Side-chain replacements in a minibinder against a Companilactobacillus protein

The surface this binder covered included a hydrophobic helix face, the exposed edge of a neighbouring strand and the C-terminal tail of the target, a diguanylate cyclase phosphodiesterase domain-containing protein from Companilactobacillus. All structures and binding outcomes here were predicted by computer, not measured.

Target: MSLQNIKEFSLLLHQYNIALVIDDVGTGSNTFDNIKFLLPYVDKIKLAMQNLRMENRAEEIPGYIAFWVKQAKKYCLDMVLEGVEDSNDQVLAEKFGIDLQQGYLYGKPSMV

Starting binder: MSEELRRLRAEVEELLAAARARKPFEPIDVPFRGRPITRSYRKGPLELDMRLEGDPPRYSLSIS

Co-folded model of the target and the binder:
Amino acid sequence: MSLQNIKEFSLLLHQYNIALVIDDVGTGSNTFDNIKFLLPYVDKIKLAMQNLRMENRAEEIPGYIAFWVKQAKKYCLDMVLEGVEDSNDQVLAEKFGIDLQQGYLYGKPSMV
Amino acid sequence: MSEELRRLRAEVEELLAAARARKPFEPIDVPFRGRPITRSYRKGPLELDMRLEGDPPRYSLSIS
């Protein structure tokens, strides 16, 4: 998606009162270098600790959170921390001040 | 403007209509800390999240 298209899409979503979110930041194809030009036009990012665990990169999680907290402050983004599975994960989220937390500790997704 | 943006708009409107009707479009309830529950509606790479806290609900669209 071009830079002009993302600007227009963001404006469209805001006309519907829909926040724009980038999922899985820093993993897969959503590396900082690939998405940094989008960040001025988004409202929220989701950090996926589970993706790092699946890649055997759990040791990188504290640095991953620190990096994206810094970006969220710079670009005025709201944050969600995903993959909160135990109290150690909660302590980590509290250390970085991330209020919105999702993960199996709080419940598994369920069909409605 | 692009065909891509026109298509995305149509998909967003479809997801939003489903969420407002609270009808199944493969919805999933996702618990969060402190009890905001999100009902998620997905079509392809798009996921519309409806936060069930407040009236009207708050919506966000995730791209991946």
């Amino acid at each position: 998606m071009s830079l002009q298209n993302i600007k227009e899409f963001s404006l469209l979503l805001h006309q519907y009162n829909i926040a724009l979110v980038i999922d899985d930041v820093g993993t897969g194809s959503n590396t900082f270098d690939n998405i940094k030009f989008l960040l001025p036009y988004v409202d929220k990012i989701k950090l996926a600790m589970q993706n790092l665990r699946m890649e055997n990169r759990a040791e990188e999680i504290p640095g991953y959170i620190a990096f994206w907290v810094k970006q969220a402050k710079k670009y005025c983004l709201d944050m969600v921390l995903e993959g909160v599975e135990d109290s150690n994960d909660q302590v980590l989220a509290e250390k970085f001040g991330i209020d919105l937390q999702q993960g199996y500790l709080y419940g598994k997704p369920s069909m409605v | 403007m692009s065909e891509e943006l026109r298509r995305l708009r149509a998909e967003v409107e479809e997801l939003l209509a489903a969420a407002r009707a609270r009808k199944p479009f493969e919805p999933i309830d996702v618990p969060f800390r402190g009890r905001p529950i999100t009902r998620s509606y997905r079509k392809g790479p798009l996921e519309l999240d409806m936060r069930l806290e407040g009236d009207p609900p708050r919506y966000s669209l995730s791209i991946s």

In the 64-residue starting design, which was the initial lead, the helix lay against the target's Phe9, Leu13 and Tyr16. The third strand paired with the target's backbone from Ala19 to Asp23, and a long loop reached the tail.

The first variant, E4M/S60I, replaced the binder's Glu4, hydrogen-bonded to target Asn5, and Ser60, which rested against target Ala19. Predicted binding was far weaker. No reliable pose emerged, so a lost hydrogen bond and crowding at the strand edge were only possible explanations.

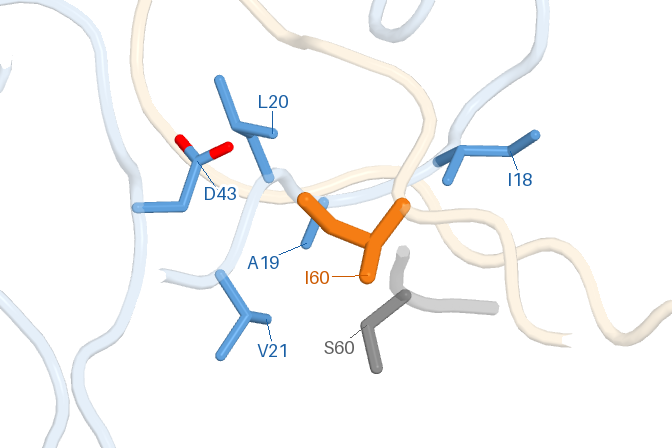
S60I overlaid on the earlier pose near target Ile18 to Val21 and Asp43, with the old side chain gray, the new one orange and target residues blue. The close-ups each come from a single predicted structure, whose polar contacts are dashed; a bond that most other predictions lack is treated as absent in the text.

E4R/E47D changed Glu4 along with the binder's Glu47, which formed a salt bridge to target Lys46 close to the like-charged Asp23. This variant ranked lower. Its placement was uncertain, though a shorter aspartate might have reached the lysine less easily.

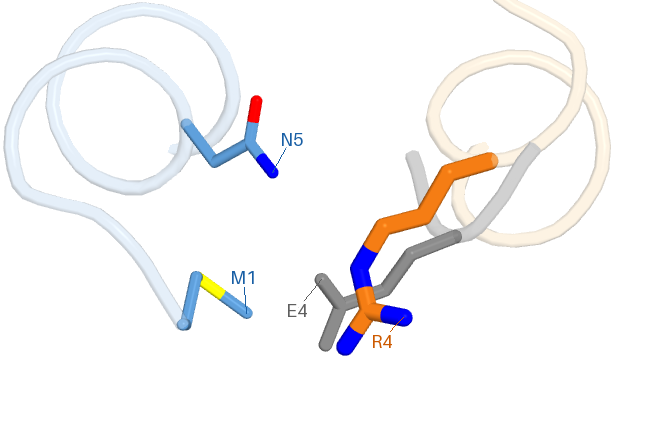
E4R overlaid on the earlier pose beside target Met1 and Asn5.

In R33K/T38V, the binder's Arg33 had salt bridges to target Glu94 and Asp99 and touched Gln101 and Tyr106, while Thr38 had no lasting contact. The variant outperformed the start in silico and became the current lead. Lys33 kept everything except the Asp99 bridge, and Val38 stayed off the target. The contacts did not explain the gain, although valine generally suits a strand.

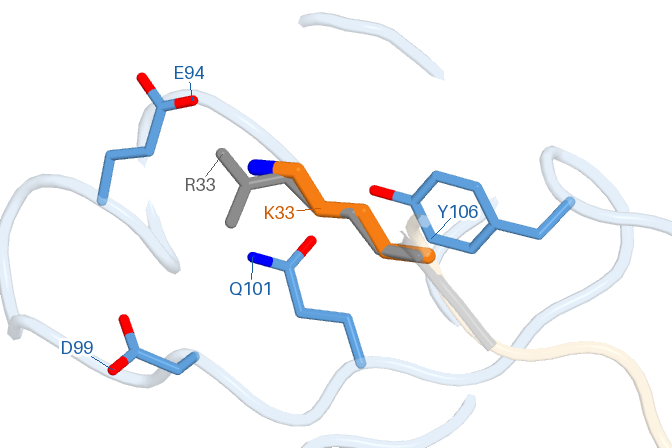
R33K with target Glu94, Asp99, Gln101 and Tyr106.

E4N/Y59Q paired another Glu4 replacement with one at the binder's Tyr59, which lay against target Ile18 and made a backbone hydrogen bond to Ala19. The modelled interaction got much weaker, with no trustworthy pose. Losing the ring may have hurt, as may losing Glu4, whose replacement was common to all three setbacks so far.

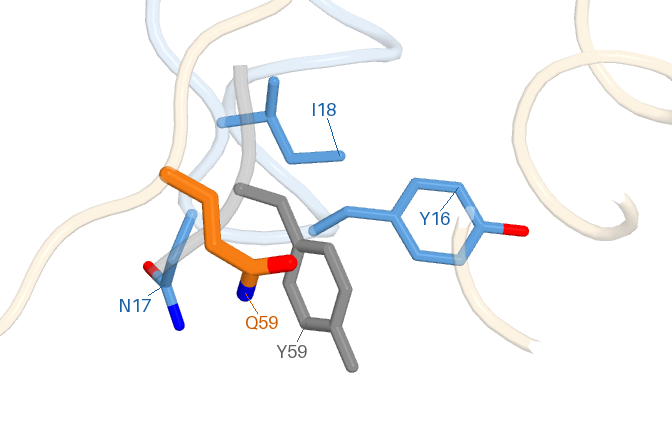
Y59Q overlaid on the earlier pose near target Tyr16, Asn17 and Ile18.

R9L/E13K altered the binder's helix, where Arg9 touched target Leu12 and Glu13 hydrogen-bonded to Tyr16. Predicted binding was about the same, and the lead stayed. In a shifted pose, Leu9 met that tyrosine and Lys13 retained the hydrogen bond, suggesting that this contact did not require a negative charge.

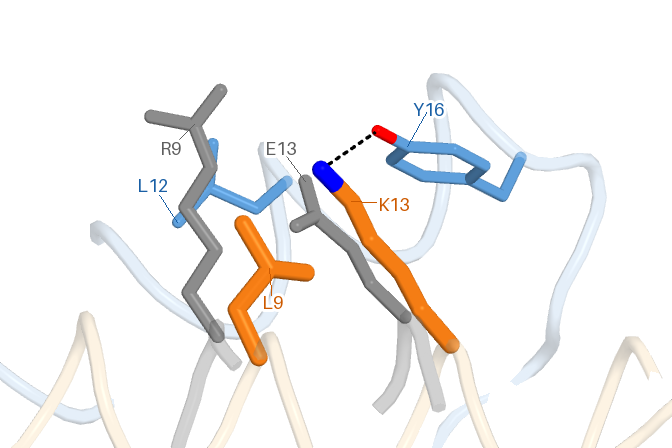
E13K and R9L with target Leu12 and Tyr16.

D29N/L48S replaced the binder's Asp29, backbone-bonded to target Ser110 and touching Val112, and Leu48, which contacted target Ile18. It ranked far lower. The binder docked differently, and neither new residue held a contact. Serine in place of leucine plausibly removed hydrophobic support from the binder's sheet.

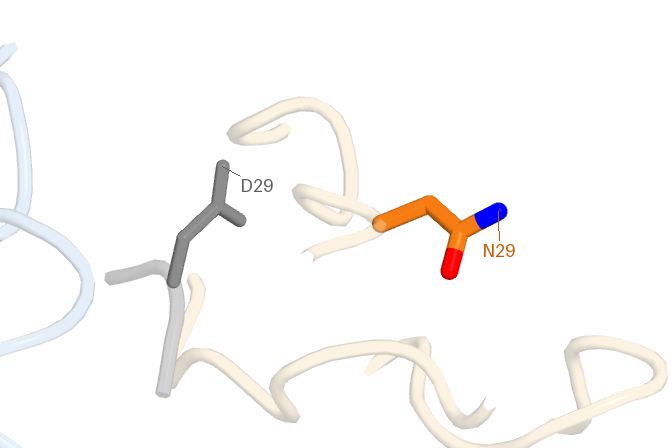
D29N with the old binder overlaid on the new pose and no target residue close enough to draw.

Next came V30P/L61N. The binder's Val30 touched target Gln102, while Leu61 nestled against target Phe9 and Leu13 and made backbone bonds to Ala19 and Val21. This variant was expected to be a much weaker binder and could not be placed reliably. A polar amide would suit that greasy patch poorly, though the proline may also have distorted the loop.

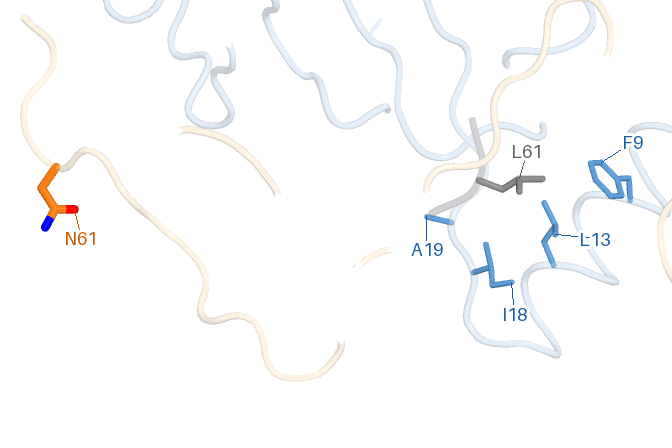
L61N overlaid on the earlier pose among target Phe9, Leu13, Ile18 and Ala19.

D29P/L61I revisited the binder's Asp29 at the target's tail and Leu61 at the hydrophobic patch. The ranking hardly moved, so neither replacement was kept. The pose shifted and Pro29 lost touch with the target, while Ile61 preserved the leucine's contacts and added target Ile18. The Asp29 contacts therefore looked dispensable, casting more suspicion on L48S earlier.

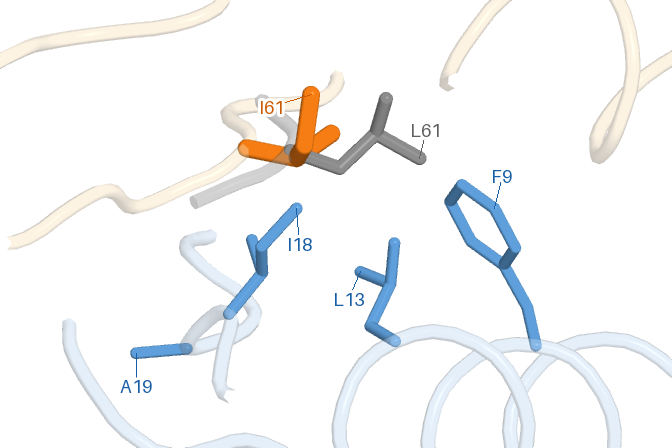
L61I with target Phe9, Leu13, Ile18 and Ala19.

D29S/K33F changed Asp29 again, together with the binder's Lys33, the salt-bridge partner of target Glu94. The modelled interaction was essentially unchanged, and the lead stood. Ser29 sat free and Phe33 touched target Gln90. As the pose shifted, the binder's Ser40 gained a backbone bond to target Ser110, perhaps compensating for lost loop contacts.

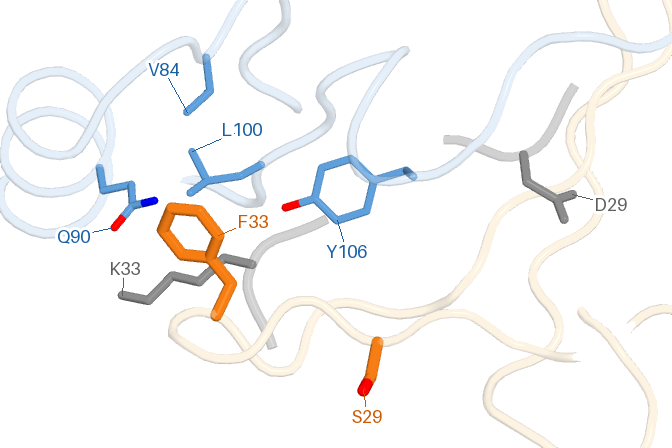
K33F and D29S near target Val84, Gln90, Leu100 and Tyr106, with the old binder overlaid on the new pose.

L8M/L16R replaced two leucines in the binder's helix, Leu8 against target Phe9 and Leu16 against target Tyr16 and Ile18. It underperformed badly in silico. Without a dependable pose the cause was uncertain, but a charged arginine on this hydrophobic face was the likelier problem.

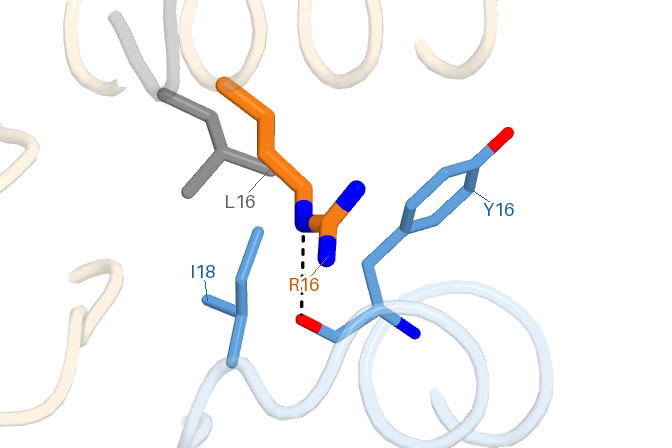
L16R with target Tyr16 and Ile18.

Y41W/L61I combined a replacement of the binder's Tyr41, which had no persistent contact, with isoleucine again in place of Leu61 beside target Phe9 and Leu13. Predicted binding was stronger, and this became the current lead. Trp41 lay against target Ser110 and Val112, and Ile61 again reached Ile18. The pose shifted, giving the binder's Arg35 a backbone bond to target Asp99. Since L61I had brought no gain alongside D29P, the larger ring covering the tail was a plausible contributor, but it was never tested alone.

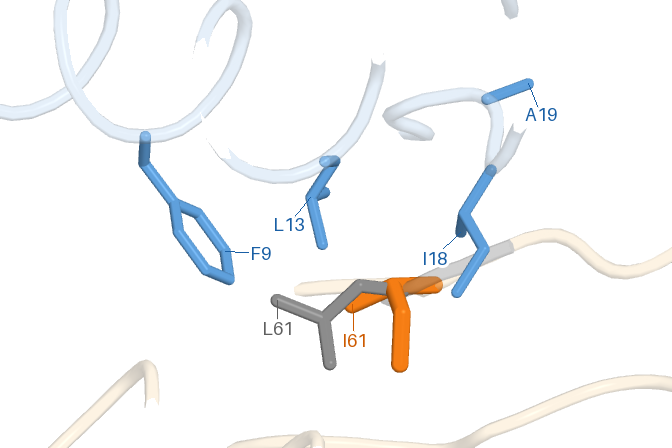
L61I with target Phe9, Leu13, Ile18 and Ala19.

K23V/F25E changed two binder loop residues that did not engage the target. It ranked about level with the current lead and was not adopted. Val23 and Glu25 also stayed clear of the target, which probably explained the tolerance, although some contacts elsewhere rearranged.

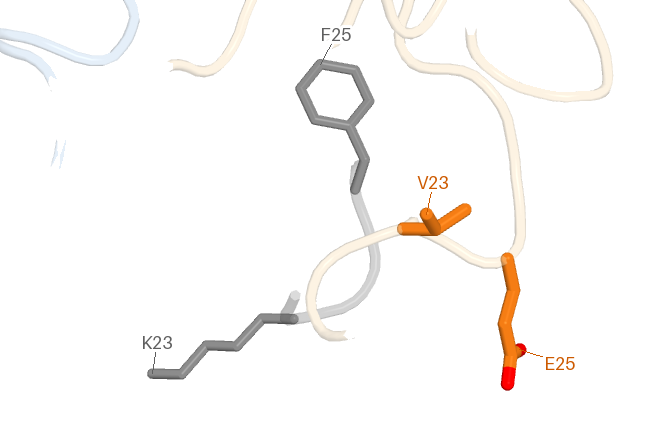
K23V and F25E with the old binder overlaid on the new pose and no target residue within drawing range.

R35Y/S40T addressed two backbone pairings. The binder's Arg35 bonded to target Asp99 and Gln101 and also salt-bridged Asp99, while Ser40 bonded to target Ser110 and touched Pro109. The modelled interaction became far weaker. Tyr35 settled against target Lys44, Val80, Leu100 and Gln102, and Thr40 disengaged as the pose moved. The new packing apparently could not make up for the lost polar bonds.

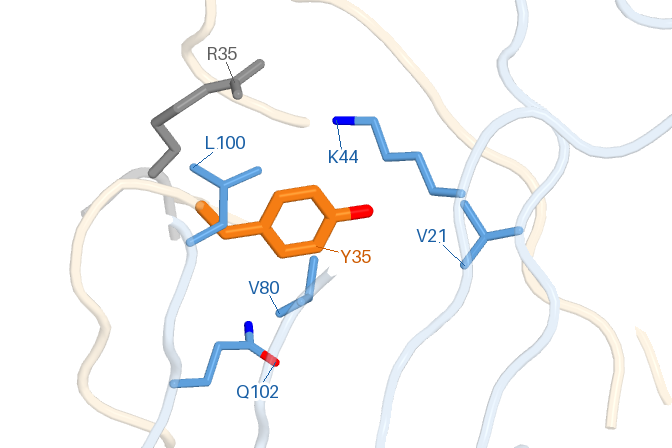
R35Y near target Val21, Lys44, Val80, Leu100 and Gln102, with the old binder overlaid on the new pose.

R35S/S60D replaced the same arginine and the binder's Ser60, next to target Ala19. A much weaker binder was predicted. Ser35 kept only the backbone bond to target Asp99, while Asp60 touched target Val21 and gained a salt bridge to Lys44. Both Arg35 replacements had removed the Asp99 bridge, but K23V/F25E had lost it without penalty, so that alone was an unlikely explanation.

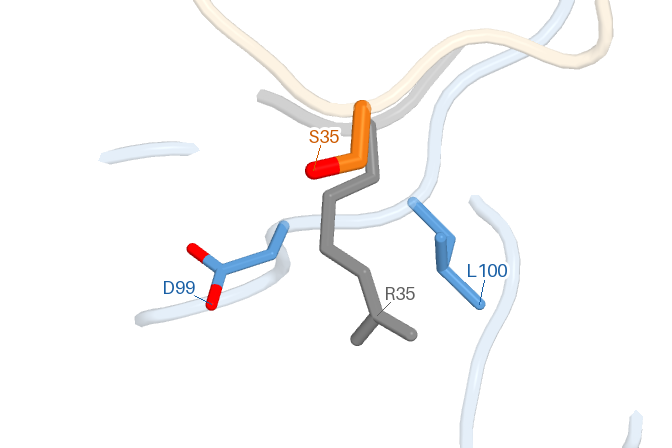
R35S with target Asp99 and Leu100.

A10R/E53D involved the binder's Ala10, which was off the interface, and Glu53, which only grazed target Leu100. It ranked much lower. Neither new residue contacted the target, yet the binder's Pro31 and Arg35 lost hydrogen bonds to target Gln90 and Asp99. The local contacts offered no clear reason.

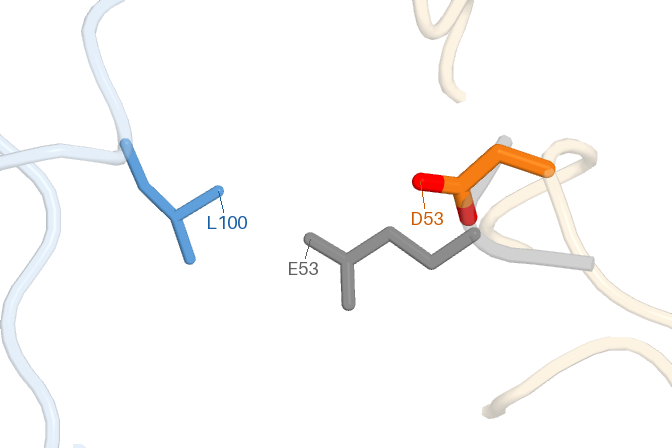
E53D beside target Leu100.

In L48F/S62N, the binder's Leu48 had just brushed target Ile18, and Ser62 had touched target Asp23 and hydrogen-bonded to Lys46. Predicted binding fell sharply. The pose shifted, Phe48 made no lasting contact, and Asn62 touched target Val21 instead. The small hydroxyl may have fitted between those charged residues better than an amide.

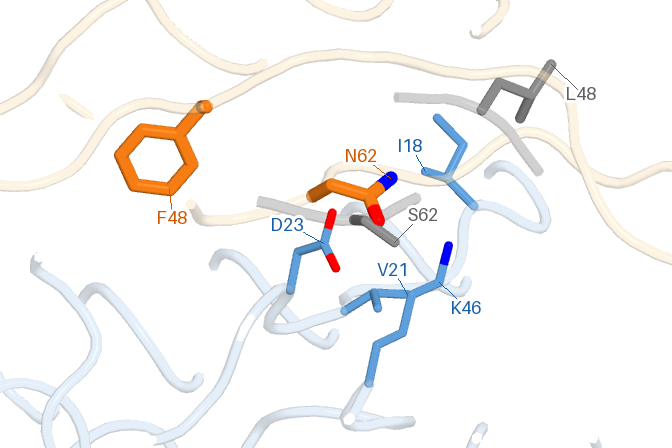
S62N and L48F with target Ile18, Val21, Asp23 and Lys46.

L15M/S60L replaced the binder's Leu15, against target Val112, and Ser60, against target Ala19. This variant strongly underperformed in silico. Met15 lost the tail, while Leu60 spread across target Ala19 and Val21 in a shifted pose. Every larger residue tried at position 60 had accompanied a steep drop, hinting at limited room, though each came with another replacement.

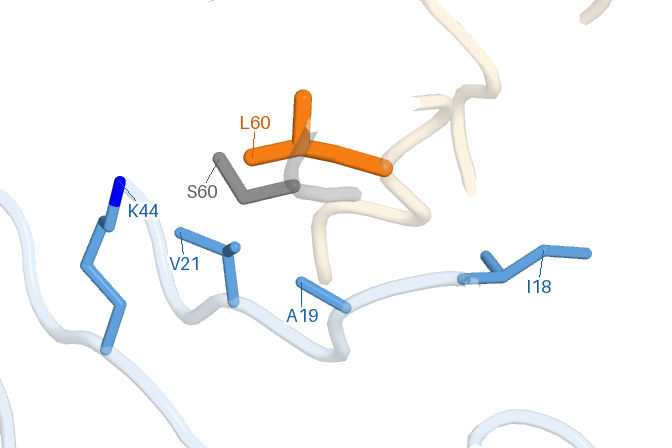
S60L with target Ile18, Ala19, Val21 and Lys44.

R9Q/I61V changed the binder's Arg9, touching target Leu12, and Ile61, set among target Phe9, Leu13 and Ile18. It was expected to be a far weaker binder. Both new residues kept the old partners, and Gln9 added a hydrogen bond to target Tyr16, but the pose shifted and loop bonds were lost. Valine may have underfilled the patch, although the contacts did not establish this.

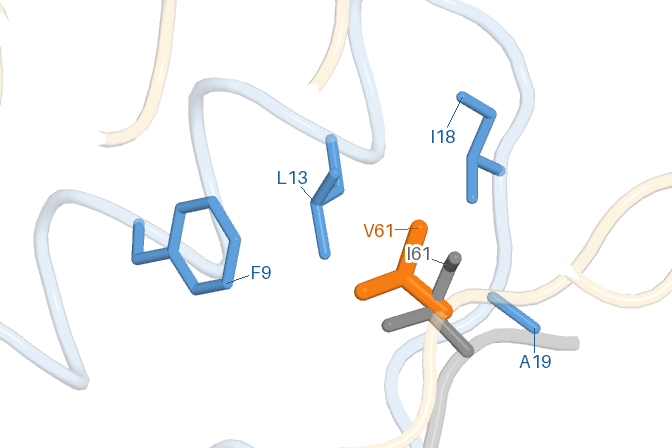
I61V with target Phe9, Leu13, Ile18 and Ala19.

The best design overall carried R33K/T38V/Y41W/L61I. It ranked far higher than the start and had a confidently modelled interface.

Final binder: MSEELRRLRAEVEELLAAARARKPFEPIDVPFKGRPIVRSWRKGPLELDMRLEGDPPRYSISIS

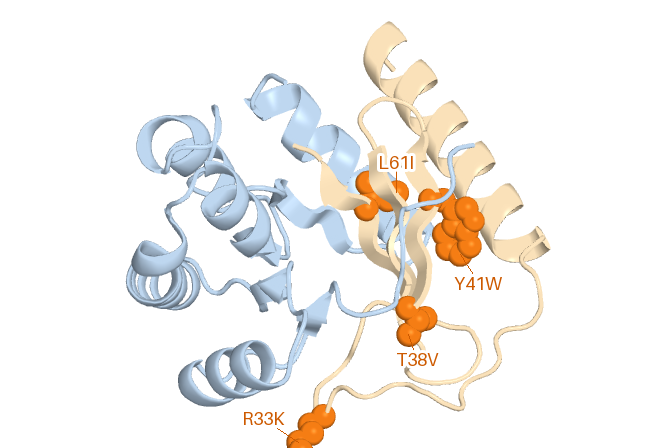
The final complex, with the target pale blue, the binder pale orange and side chains that differ from the start as orange spheres.

Because replacements came in pairs, the preferences at individual positions remained inferences. The predictions favored hydrophobic cover for the target's Phe9, Leu13, Tyr16 and Ile18, supplied by the binder's Leu8, Val12, Leu16 and a leucine or isoleucine at 61. They favored backbone pairing along target Ala19 to Asp23, with small serines at binder positions 60 and 62. At the target's tail, the best-ranked arrangement used the binder's Leu15, Ser40, Trp41 and Arg42, while binder Arg35 lay along target Asp99 to Gln101 and Glu4 met target Asn5.

Binder positions 9, 13, 23, 25 and 33 tolerated changes in at least one variant, as did 29 before the tail contacts rearranged. The predictions argued against polar or charged residues on the hydrophobic face, extra bulk at 60 or 62, shrinking 61, and giving up Glu4, Arg35 or Leu48.